# Designing a minibinder against a VOC family protein

The target is a VOC family protein from Streptomycetaceae.

Target sequence: MARIVYFTIQADDVLRAADFYRNTFGWHIEKWGGEWGGTDEFYLIETGTEDDPALPGTLMKRPGKVDSQLLNAFMCGIESTAIDDDMAAVVANGGTLVSPKVTIPGVGWVAYCRDTEENFIELRQMDPEAA

Starting binder sequence: GRPSRRTQLILAAASYVQLLSIEYAEELFGPDADDEESFQEVLAAVEKVFGASDELEALVRTVFDQMRDWFRQ

Backbone model:
Amino acid sequence: MARIVYFTIQADDVLRAADFYRNTFGWHIEKWGGEWGGTDEFYLIETGTEDDPALPGTLMKRPGKVDSQLLNAFMCGIESTAIDDDMAAVVANGGTLVSPKVTIPGVGWVAYCRDTEENFIELRQMDPEAA
Amino acid sequence: GRPSRRTQLILAAASYVQLLSIEYAEELFGPDADDEESFQEVLAAVEKVFGASDELEALVRTVFDQMRDWFRQ
Repeated sequence: MARIVYFTIQADDVLRAADFYRNTFGWHIEKWGGEWGGTDEFYLIETGTEDDPALPGTLMKRPGKVDSQLLNAFMCGIESTAIDDDMAAVVANGGTLVSPKVTIPGVGWVAYCRDTEENFIELRQMDPEAA
Repeated sequence: GRPSRRTQLILAAASYVQLLSIEYAEELFGPDADDEESFQEVLAAVEKVFGASDELEALVRTVFDQMRDWFRQ
């Protein structure tokens, strides 16, 4: 069974959005850029705690215009154990593929789809052997 | 399973390339587009969000090439 494992929020003003979710829902939102240095345009979201875990997310600068249906809603990330089969099932059940299966070396594969209602979906399969 | 913070960063950056490619496919990959110019535009947009490194540039190139090839089929 495929599972929702995270979500992504895209924002035109990332700091304003971070304040909104912190103040409204009490989410913990922190910047993390690792060895890439990071910016004020990408944050990690925790909606739970270590003792009461919940779905994590990310907050990032919108890569397009706010009026794009692709880019103006929460996007769920669905973890797949068989991404080729899940992509085929999307098509067989009336959805569409809007990207290829992209290989991310050392991490896995990611694909973007739309369901029958034009909702945008991310599928990913984690595999440290991906190449 | 919950990925590491580093893996989350890699996935987020890769997602950004994919989403830009989907949203701006005509501009980036259309008949009048220059591939290297398009790559540099995508890289610049990603670097504004995630910071800059040789590792990020390599990731962006890897994902960009796969998206380009798909849209040009």

Every structure and outcome here comes from computed predictions of the interface, and none from a measurement of binding.

## The first two binder helices and the target's loops

What does the triple mutation Q8L+E23L+K48E do to the starting binder?

Result: The modelled interface improves, and this mutant becomes the best design so far. In binder helix 1, Gln8 only grazes target Leu44, whereas Leu8 rests against target Tyr6, Leu44 and Thr58. Further along, E23L trades a hydrogen bond to target Ser68 for packing against Leu70 as well as Leu71. In helix 2, binder Glu48 lands near the like-charged target Glu41. The added nonpolar contact may explain the gain, but no single mutation can take the credit.

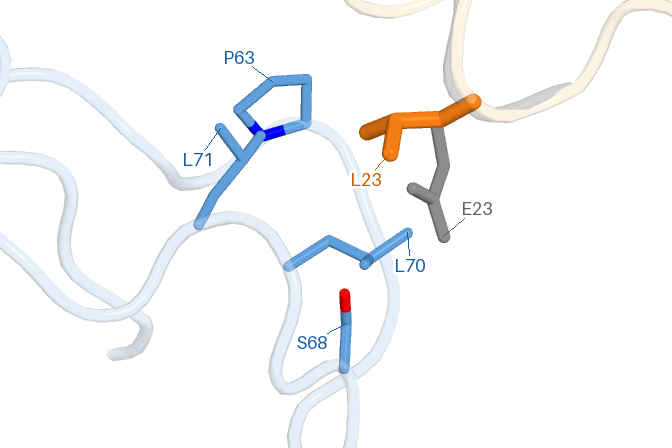
E23L near target Pro63, Ser68, Leu70 and Leu71, with the old side chain gray, the new one orange and target residues blue. Each close-up shows one of several predicted models, with close polar atoms joined by dashes; the text follows the consensus of the predictions, so the two can differ.

How does L20Y+L56Y+W70V compare with the best design so far?

Result: It underperforms in silico and is set aside. Binder Tyr20 keeps the contact with target Pro63 and adds Gly64, while binder Tyr56 lies against target Trp36 as leucine does. In helix 3, binder Trp70 spans target Val98, Ser99 and Pro100, but the much smaller valine reaches only Pro100. That lost coverage is a plausible cause, though either tyrosine could contribute.

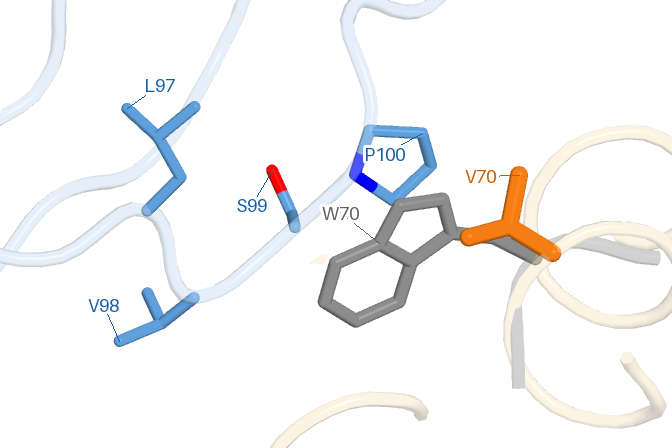
W70V beside target Leu97, Val98, Ser99 and Pro100.

What follows from V49A in binder helix 2?

Result: The prediction is essentially unchanged, and Val49 stays. Alanine gives up valine's contacts with target Glu41 and Lys61 but keeps the backbone hydrogen bond to target Thr39, which needs no particular side chain. The two lost methyl groups seem to contribute little.

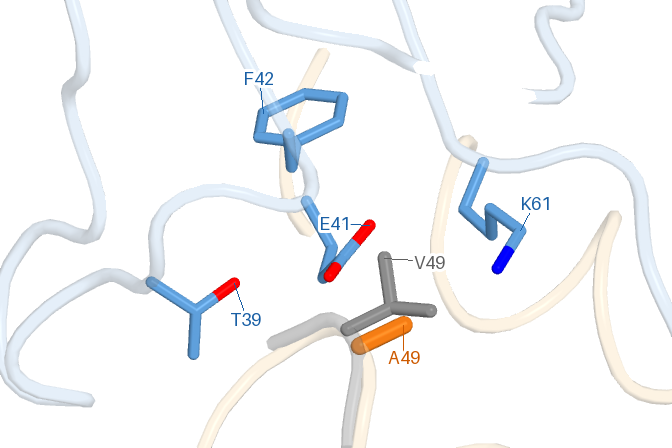
V49A with target Thr39, Glu41, Phe42 and Lys61.

How does the mutant A13Y+Q66H+M67S fare?

Result: It is far less likely to bind, by the model, and is dropped. Beforehand, Ala13 in binder helix 1 sits against target Trp36. In helix 3, binder Gln66 contacts target Val102 and hydrogen-bonds to the Thr103 backbone, while binder Met67 covers target Ser99 and Pro100. The mutant cannot be placed reliably on the target, so its contacts are unknown. Crowding by tyrosine and loss of the helix 3 contacts are both possible causes.

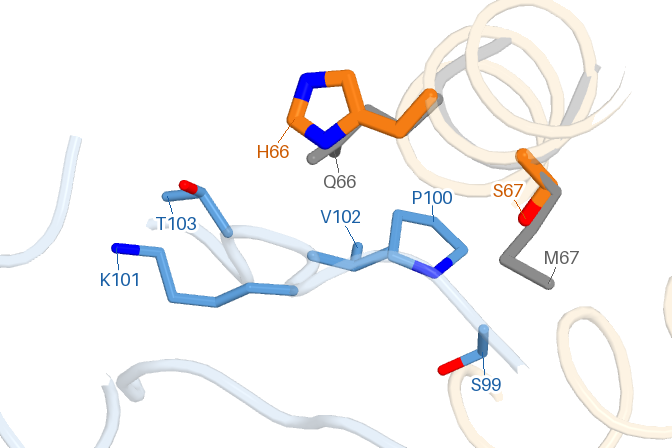
Q66H+M67S along the target segment from Ser99 to Thr103.

What happens when L19R puts a charge in binder helix 1?

Result: The modelled interface deteriorates, so leucine is retained. Binder Leu19 nestles among target Pro63, Leu71, Met75 and Tyr112. Arginine contacts target Met75, Tyr112 and Phe120 and hydrogen-bonds to the backbone of Leu70. That bond probably cannot repay the cost of drawing a charged group out of water into a largely nonpolar patch.

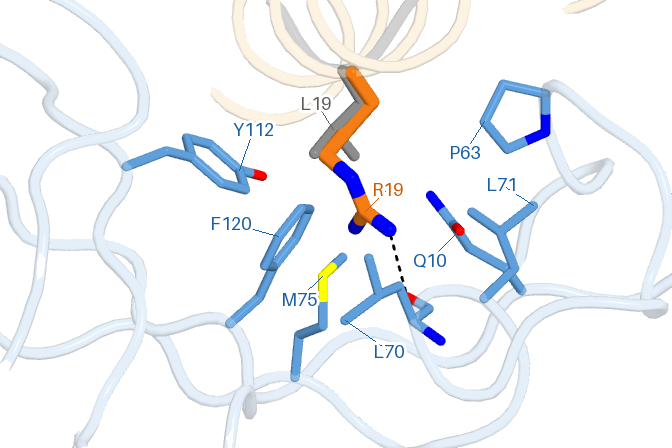
L19R among target Pro63, Leu70, Leu71, Met75, Tyr112 and Phe120.

## Around target Trp32, Trp36 and Lys61

What is the effect of G51P, in the loop after binder helix 2?

Result: The mutation is computed to be about neutral and is not adopted. Binder Gly51 hardly meets the target, whereas proline lies against target Trp36, Gly37, Gly38 and Thr39. Contacts also come and go elsewhere, with binder Leu8 losing target Tyr6, for example. More contact at this loop brings no evident net benefit.

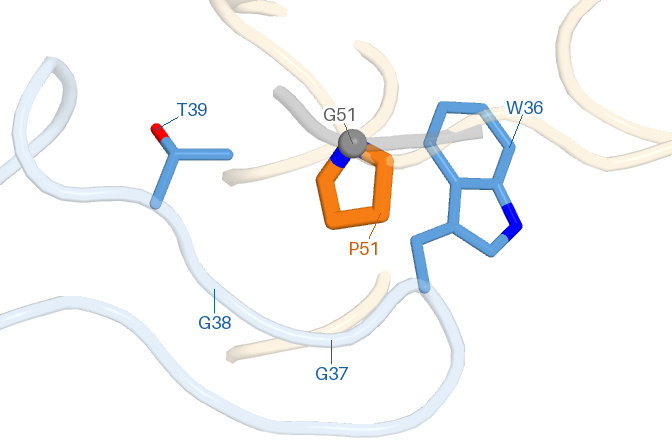
G51P next to target Trp36, Gly37, Gly38 and Thr39.

Does it matter when R5K exchanges one positive side chain for another early in binder helix 1?

Result: The mutant performs about equally in silico, and Arg5 remains. Lysine reproduces both the salt bridge to target Glu30 and the packing against target Trp32 and Leu44. Either long, positively tipped side chain appears to serve.

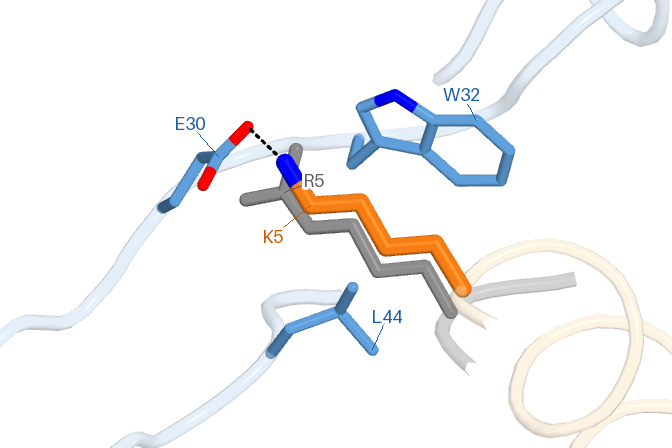
R5K facing target Glu30, Trp32 and Leu44.

What does E48S do in binder helix 2?

Result: The modelled interface holds steady, so the best design so far keeps Glu48. Serine removes the negative charge close to target Glu41 and only brushes that residue and Thr39. Relieving a repulsion might seem useful, but this one is probably weak, perhaps because water screens it.

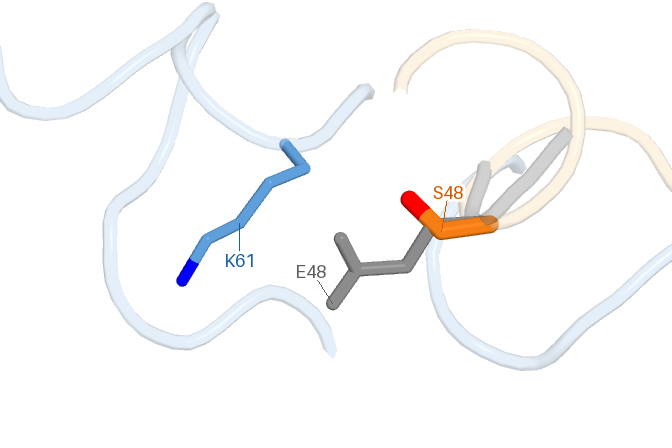
E48S shown with target Lys61.

How does the design respond to Y16Q, midway along binder helix 1?

Result: The mutation is expected to help and joins the best design so far. Glutamine preserves tyrosine's contacts with target Met60 and Pro63 and its hydrogen bond to the Lys61 backbone. Elsewhere, binder Ala12 gains target Met60 and binder Phe50 gains target Trp36. The contacts at position 16 do not explain the gain, although a slimmer side chain may let its neighbors settle closer.

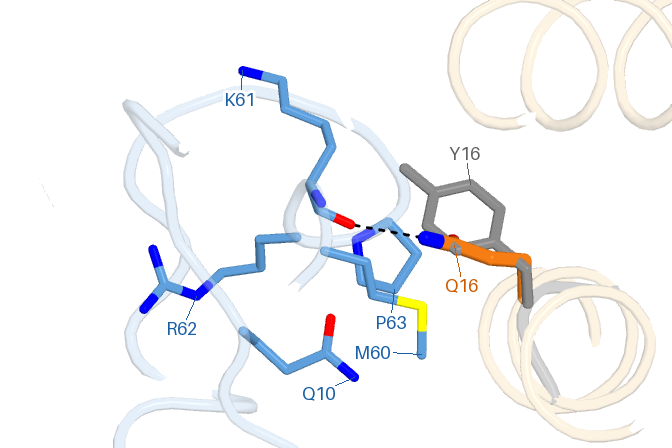
Y16Q beside target Gln10, Met60, Lys61, Arg62 and Pro63.

## Binder helix 1 across the target's strands

What comes of A12Y, which replaces a methyl group with an aromatic side chain?

Result: It is computed to be unfavorable, and alanine stays. Binder Ala12 touches target Phe42 and Met60, while tyrosine keeps Phe42, leaves Met60 and reaches target Tyr6 and Thr58. Meanwhile, binder Leu8 loses target Tyr6, and binder Arg2 loses target Pro56 and a hydrogen bond to the Ala54 backbone. The ring seems to make room for itself at its neighbors' expense.

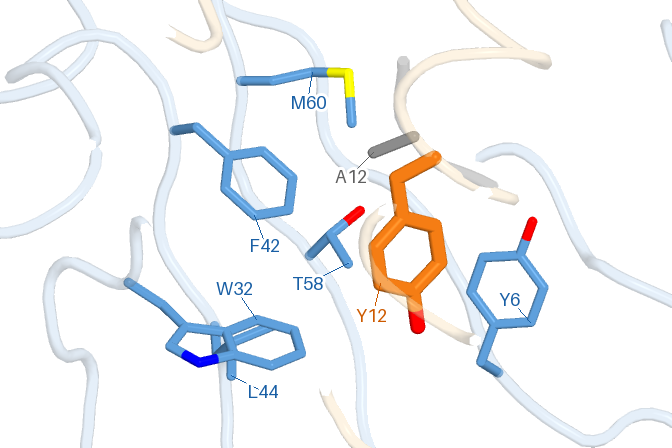
A12Y among target Tyr6, Trp32, Phe42, Leu44, Thr58 and Met60.

What does L11A do at the adjacent binder position?

Result: The modelled interface deteriorates sharply, and the mutation is rejected. Binder Leu11 lies against target Tyr6 and Arg124, but alanine only skims Tyr6. Leucine's length probably fills space over these strands that a methyl group leaves open. A new hydrogen bond from binder Tyr24 to the target Val66 backbone does not compensate.

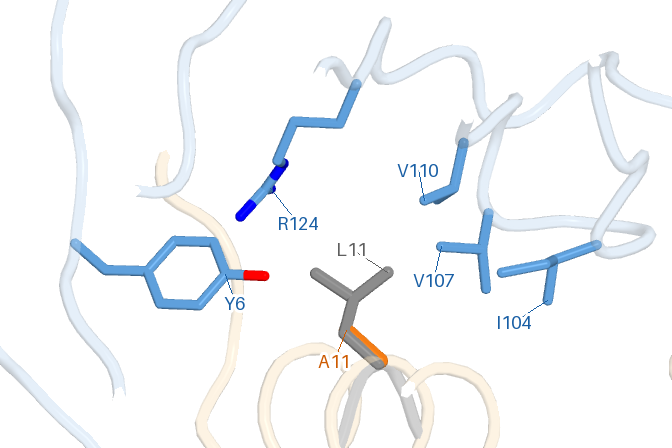
L11A with target Tyr6, Ile104, Val107, Val110 and Arg124.

How does the L8R mutant compare with the best design so far?

Result: By the model it is less likely to bind, so it is not kept. Of binder Leu8's partners, target Tyr6, Leu44 and Thr58, arginine retains only Leu44. It adds a salt bridge to target Glu46 and hydrogen bonds to the backbones of Ile45 and Gly57. These attractive-looking bonds may not offset the cost of accommodating a long, charged side chain.

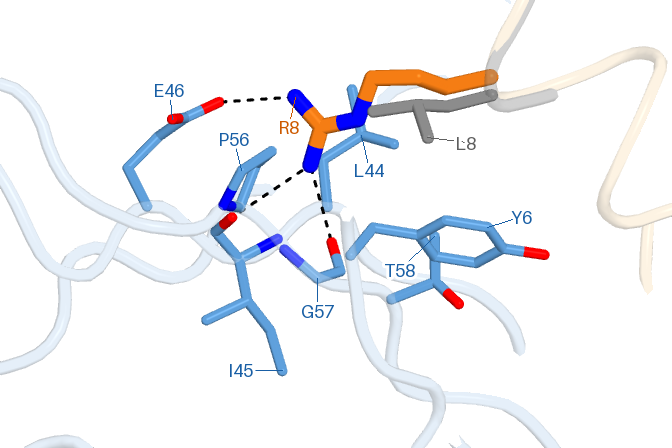
L8R near target Tyr6, Leu44, Ile45, Glu46, Gly57 and Thr58.

What is predicted for L23F, toward the far end of the helix's contact face?

Result: The mutant underperforms by a wide margin in silico, leaving Leu23 in place. In the best design so far, binder Leu23 contacts target Phe120. Phenylalanine also reaches target Val66, Leu70 and Leu71, but binder Leu19 loses target Met75. The rigid ring may disturb the fit one helical turn away, though the contacts alone do not account for so large a drop.

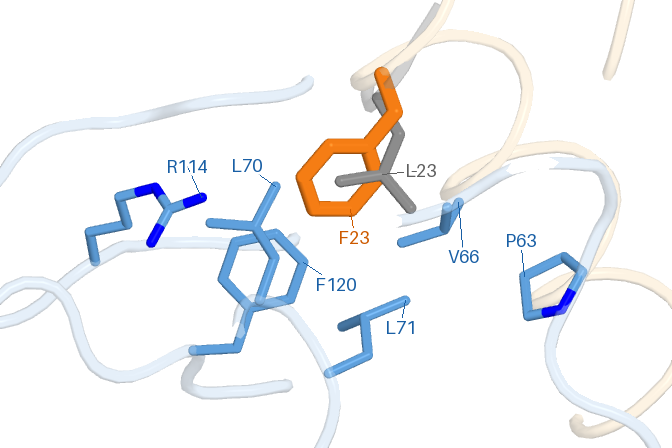
L23F beside target Pro63, Val66, Leu70, Leu71, Arg114 and Phe120.

How does the binder fare with L19K?

Result: This mutation is expected to hurt and is discarded. Lysine keeps binder Leu19's contacts with target Met75 and Tyr112 and hydrogen-bonds to target Gln10, but loses Pro63 and Phe120. As with arginine, the hydrocarbon stem seems to stand in partly for leucine, while the charged tip suits the patch poorly.

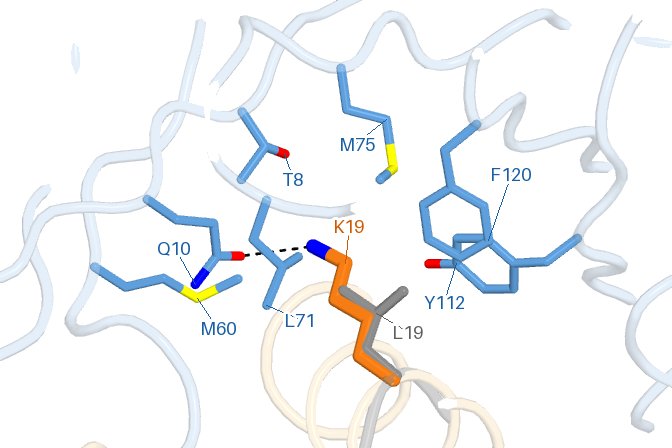
L19K among target Gln10, Met60, Leu71, Met75, Tyr112 and Phe120.

What happens when L8V shortens a binder side chain by one carbon?

Result: The mutant outperforms the best design so far in silico and takes its place. Binder Leu8 presses against target Tyr6, Leu44 and Thr58, whereas valine makes only glancing contact with Phe42, Leu44 and Thr58. Binder Leu11 exchanges target Tyr6 for Val107 and Met126. A compact residue may let the helix seat better, but those Leu11 contacts also appear with L8R, so they cannot alone explain the gain.

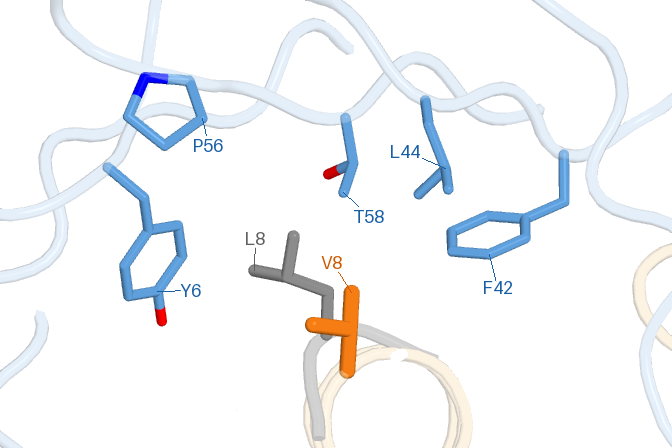
L8V with target Tyr6, Phe42, Leu44, Pro56 and Thr58.

What does L19N, a polar but uncharged replacement, do?

Result: It is computed to be strongly unfavorable, and leucine remains. Binder Leu19 fits against target Met75, Tyr112 and Phe120, which asparagine scarcely reaches. Other contacts go too, including that of binder Gln16 with target Pro63. Asparagine lacks the long hydrocarbon stem of lysine or arginine, which may be why its penalty is larger.

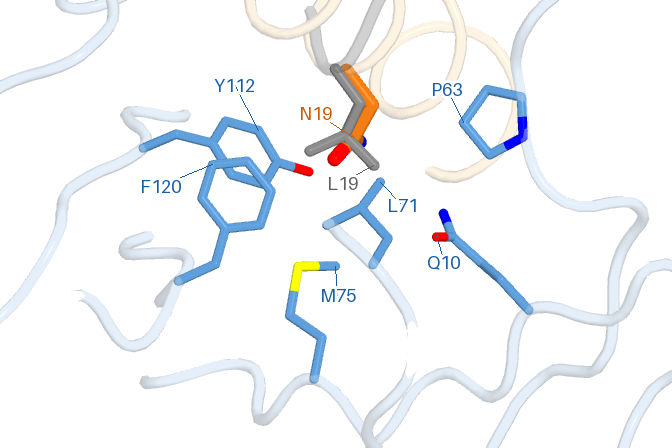
L19N facing target Gln10, Pro63, Leu71, Met75, Tyr112 and Phe120.

## The target loop from Leu97 to Pro100

How does I22M, a swap of nonpolar residues in binder helix 1, turn out?

Result: The model makes binding much less likely, so Ile22 is kept. Isoleucine contacts target Val98, Ser99, Tyr112 and Phe120, and methionine retains all but Ser99. Binder Leu19 also loses target Phe120, and binder Trp70 loses target Leu97. Branched, relatively rigid isoleucine may support this cluster in a way that flexible methionine cannot.

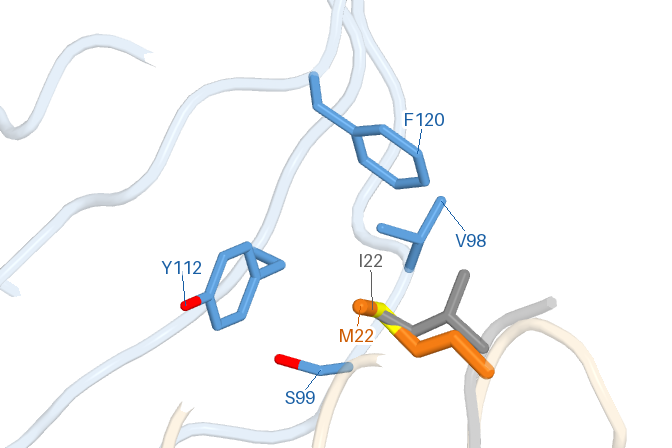
I22M against target Val98, Ser99, Tyr112 and Phe120.

What follows when W70F changes the aromatic ring in binder helix 3?

Result: The modelled interface deteriorates greatly, and tryptophan stays. Binder Trp70 stretches over target Leu97, Val98, Ser99 and Pro100, while phenylalanine covers only Ser99 and Pro100. Binder Leu19 also loses target Phe120. With no other mutation present, this suggests that the breadth of tryptophan's double ring matters.

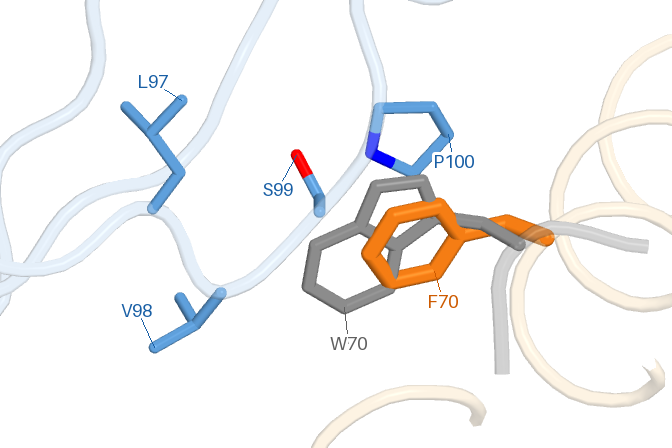
W70F over target Leu97, Val98, Ser99 and Pro100.

What is the combined effect of A12Y+A45Q+W70Y?

Result: Together they are expected to hurt severely, and none is carried forward. Binder Tyr12 adds target Tyr6 and Thr58 to alanine's contacts, and binder Gln45 hydrogen-bonds to the backbone of target Gly64, which Ala45 only grazes. However, binder Tyr70 loses target Leu97 and Val98, and binder Arg2 loses its salt bridge to target Glu46. The single mutants A12Y and W70F cast suspicion on both tyrosines, while the effect of A45Q cannot be separated.

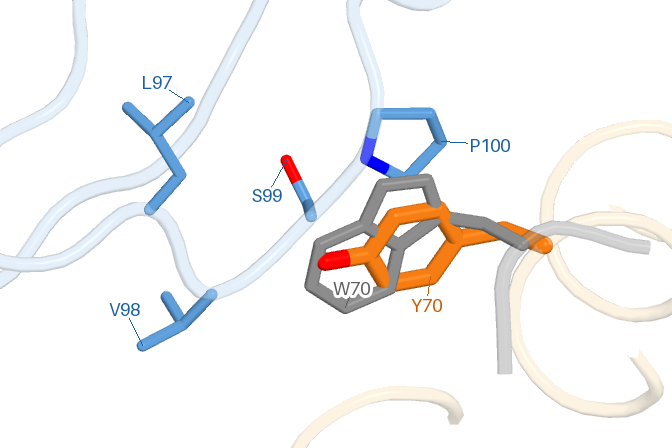
W70Y alongside target Leu97, Val98, Ser99 and Pro100.

## The whole interface

The best design overall carries Q8V+Y16Q+E23L+K48E relative to the starting binder. It far outperforms that binder in silico, and its interface is predicted with confidence.

Final binder sequence: GRPSRRTVLILAAASQVQLLSILYAEELFGPDADDEESFQEVLAAVEEVFGASDELEALVRTVFDQMRDWFRQ

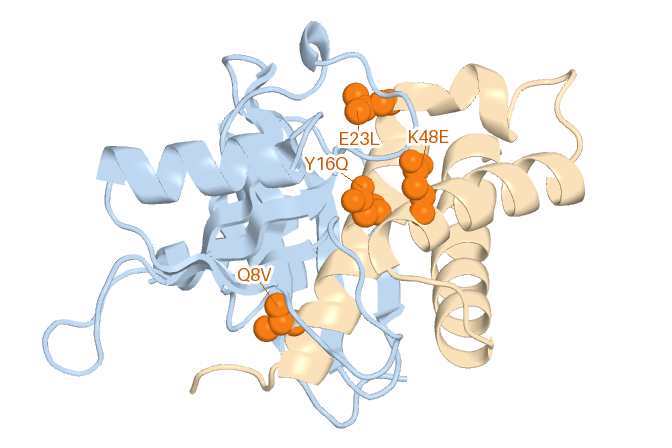
The final complex, with the target pale blue, the binder pale orange and the side chains that differ from the start as orange spheres.

The predictions favor a binder anchored by nonpolar side chains of particular shapes. Binder Leu11 lies against target Val107, Arg124 and Met126, binder Leu19 and Ile22 share the patch around target Tyr112 and Phe120, and binder Leu23 extends that cluster toward target Val66 and Leu71. From helix 3, binder Trp70 covers the target loop from Leu97 to Pro100.

Around these anchors, the model prefers modest size: valine at binder position 8, alanine at 12, and at 16 a glutamine that keeps the hydrogen bond to the target Lys61 backbone. Binder positions 5, 48, 49 and 51 tolerate the single mutations tried.

The predictions argue against charged or polar residues at binder position 19, arginine at 8, aromatic bulk at 12 or 23, methionine at 22, and smaller side chains at 11 or 70. On this target, they favor a good fit at the anchors over extra contacts or hydrogen bonds gained at its expense.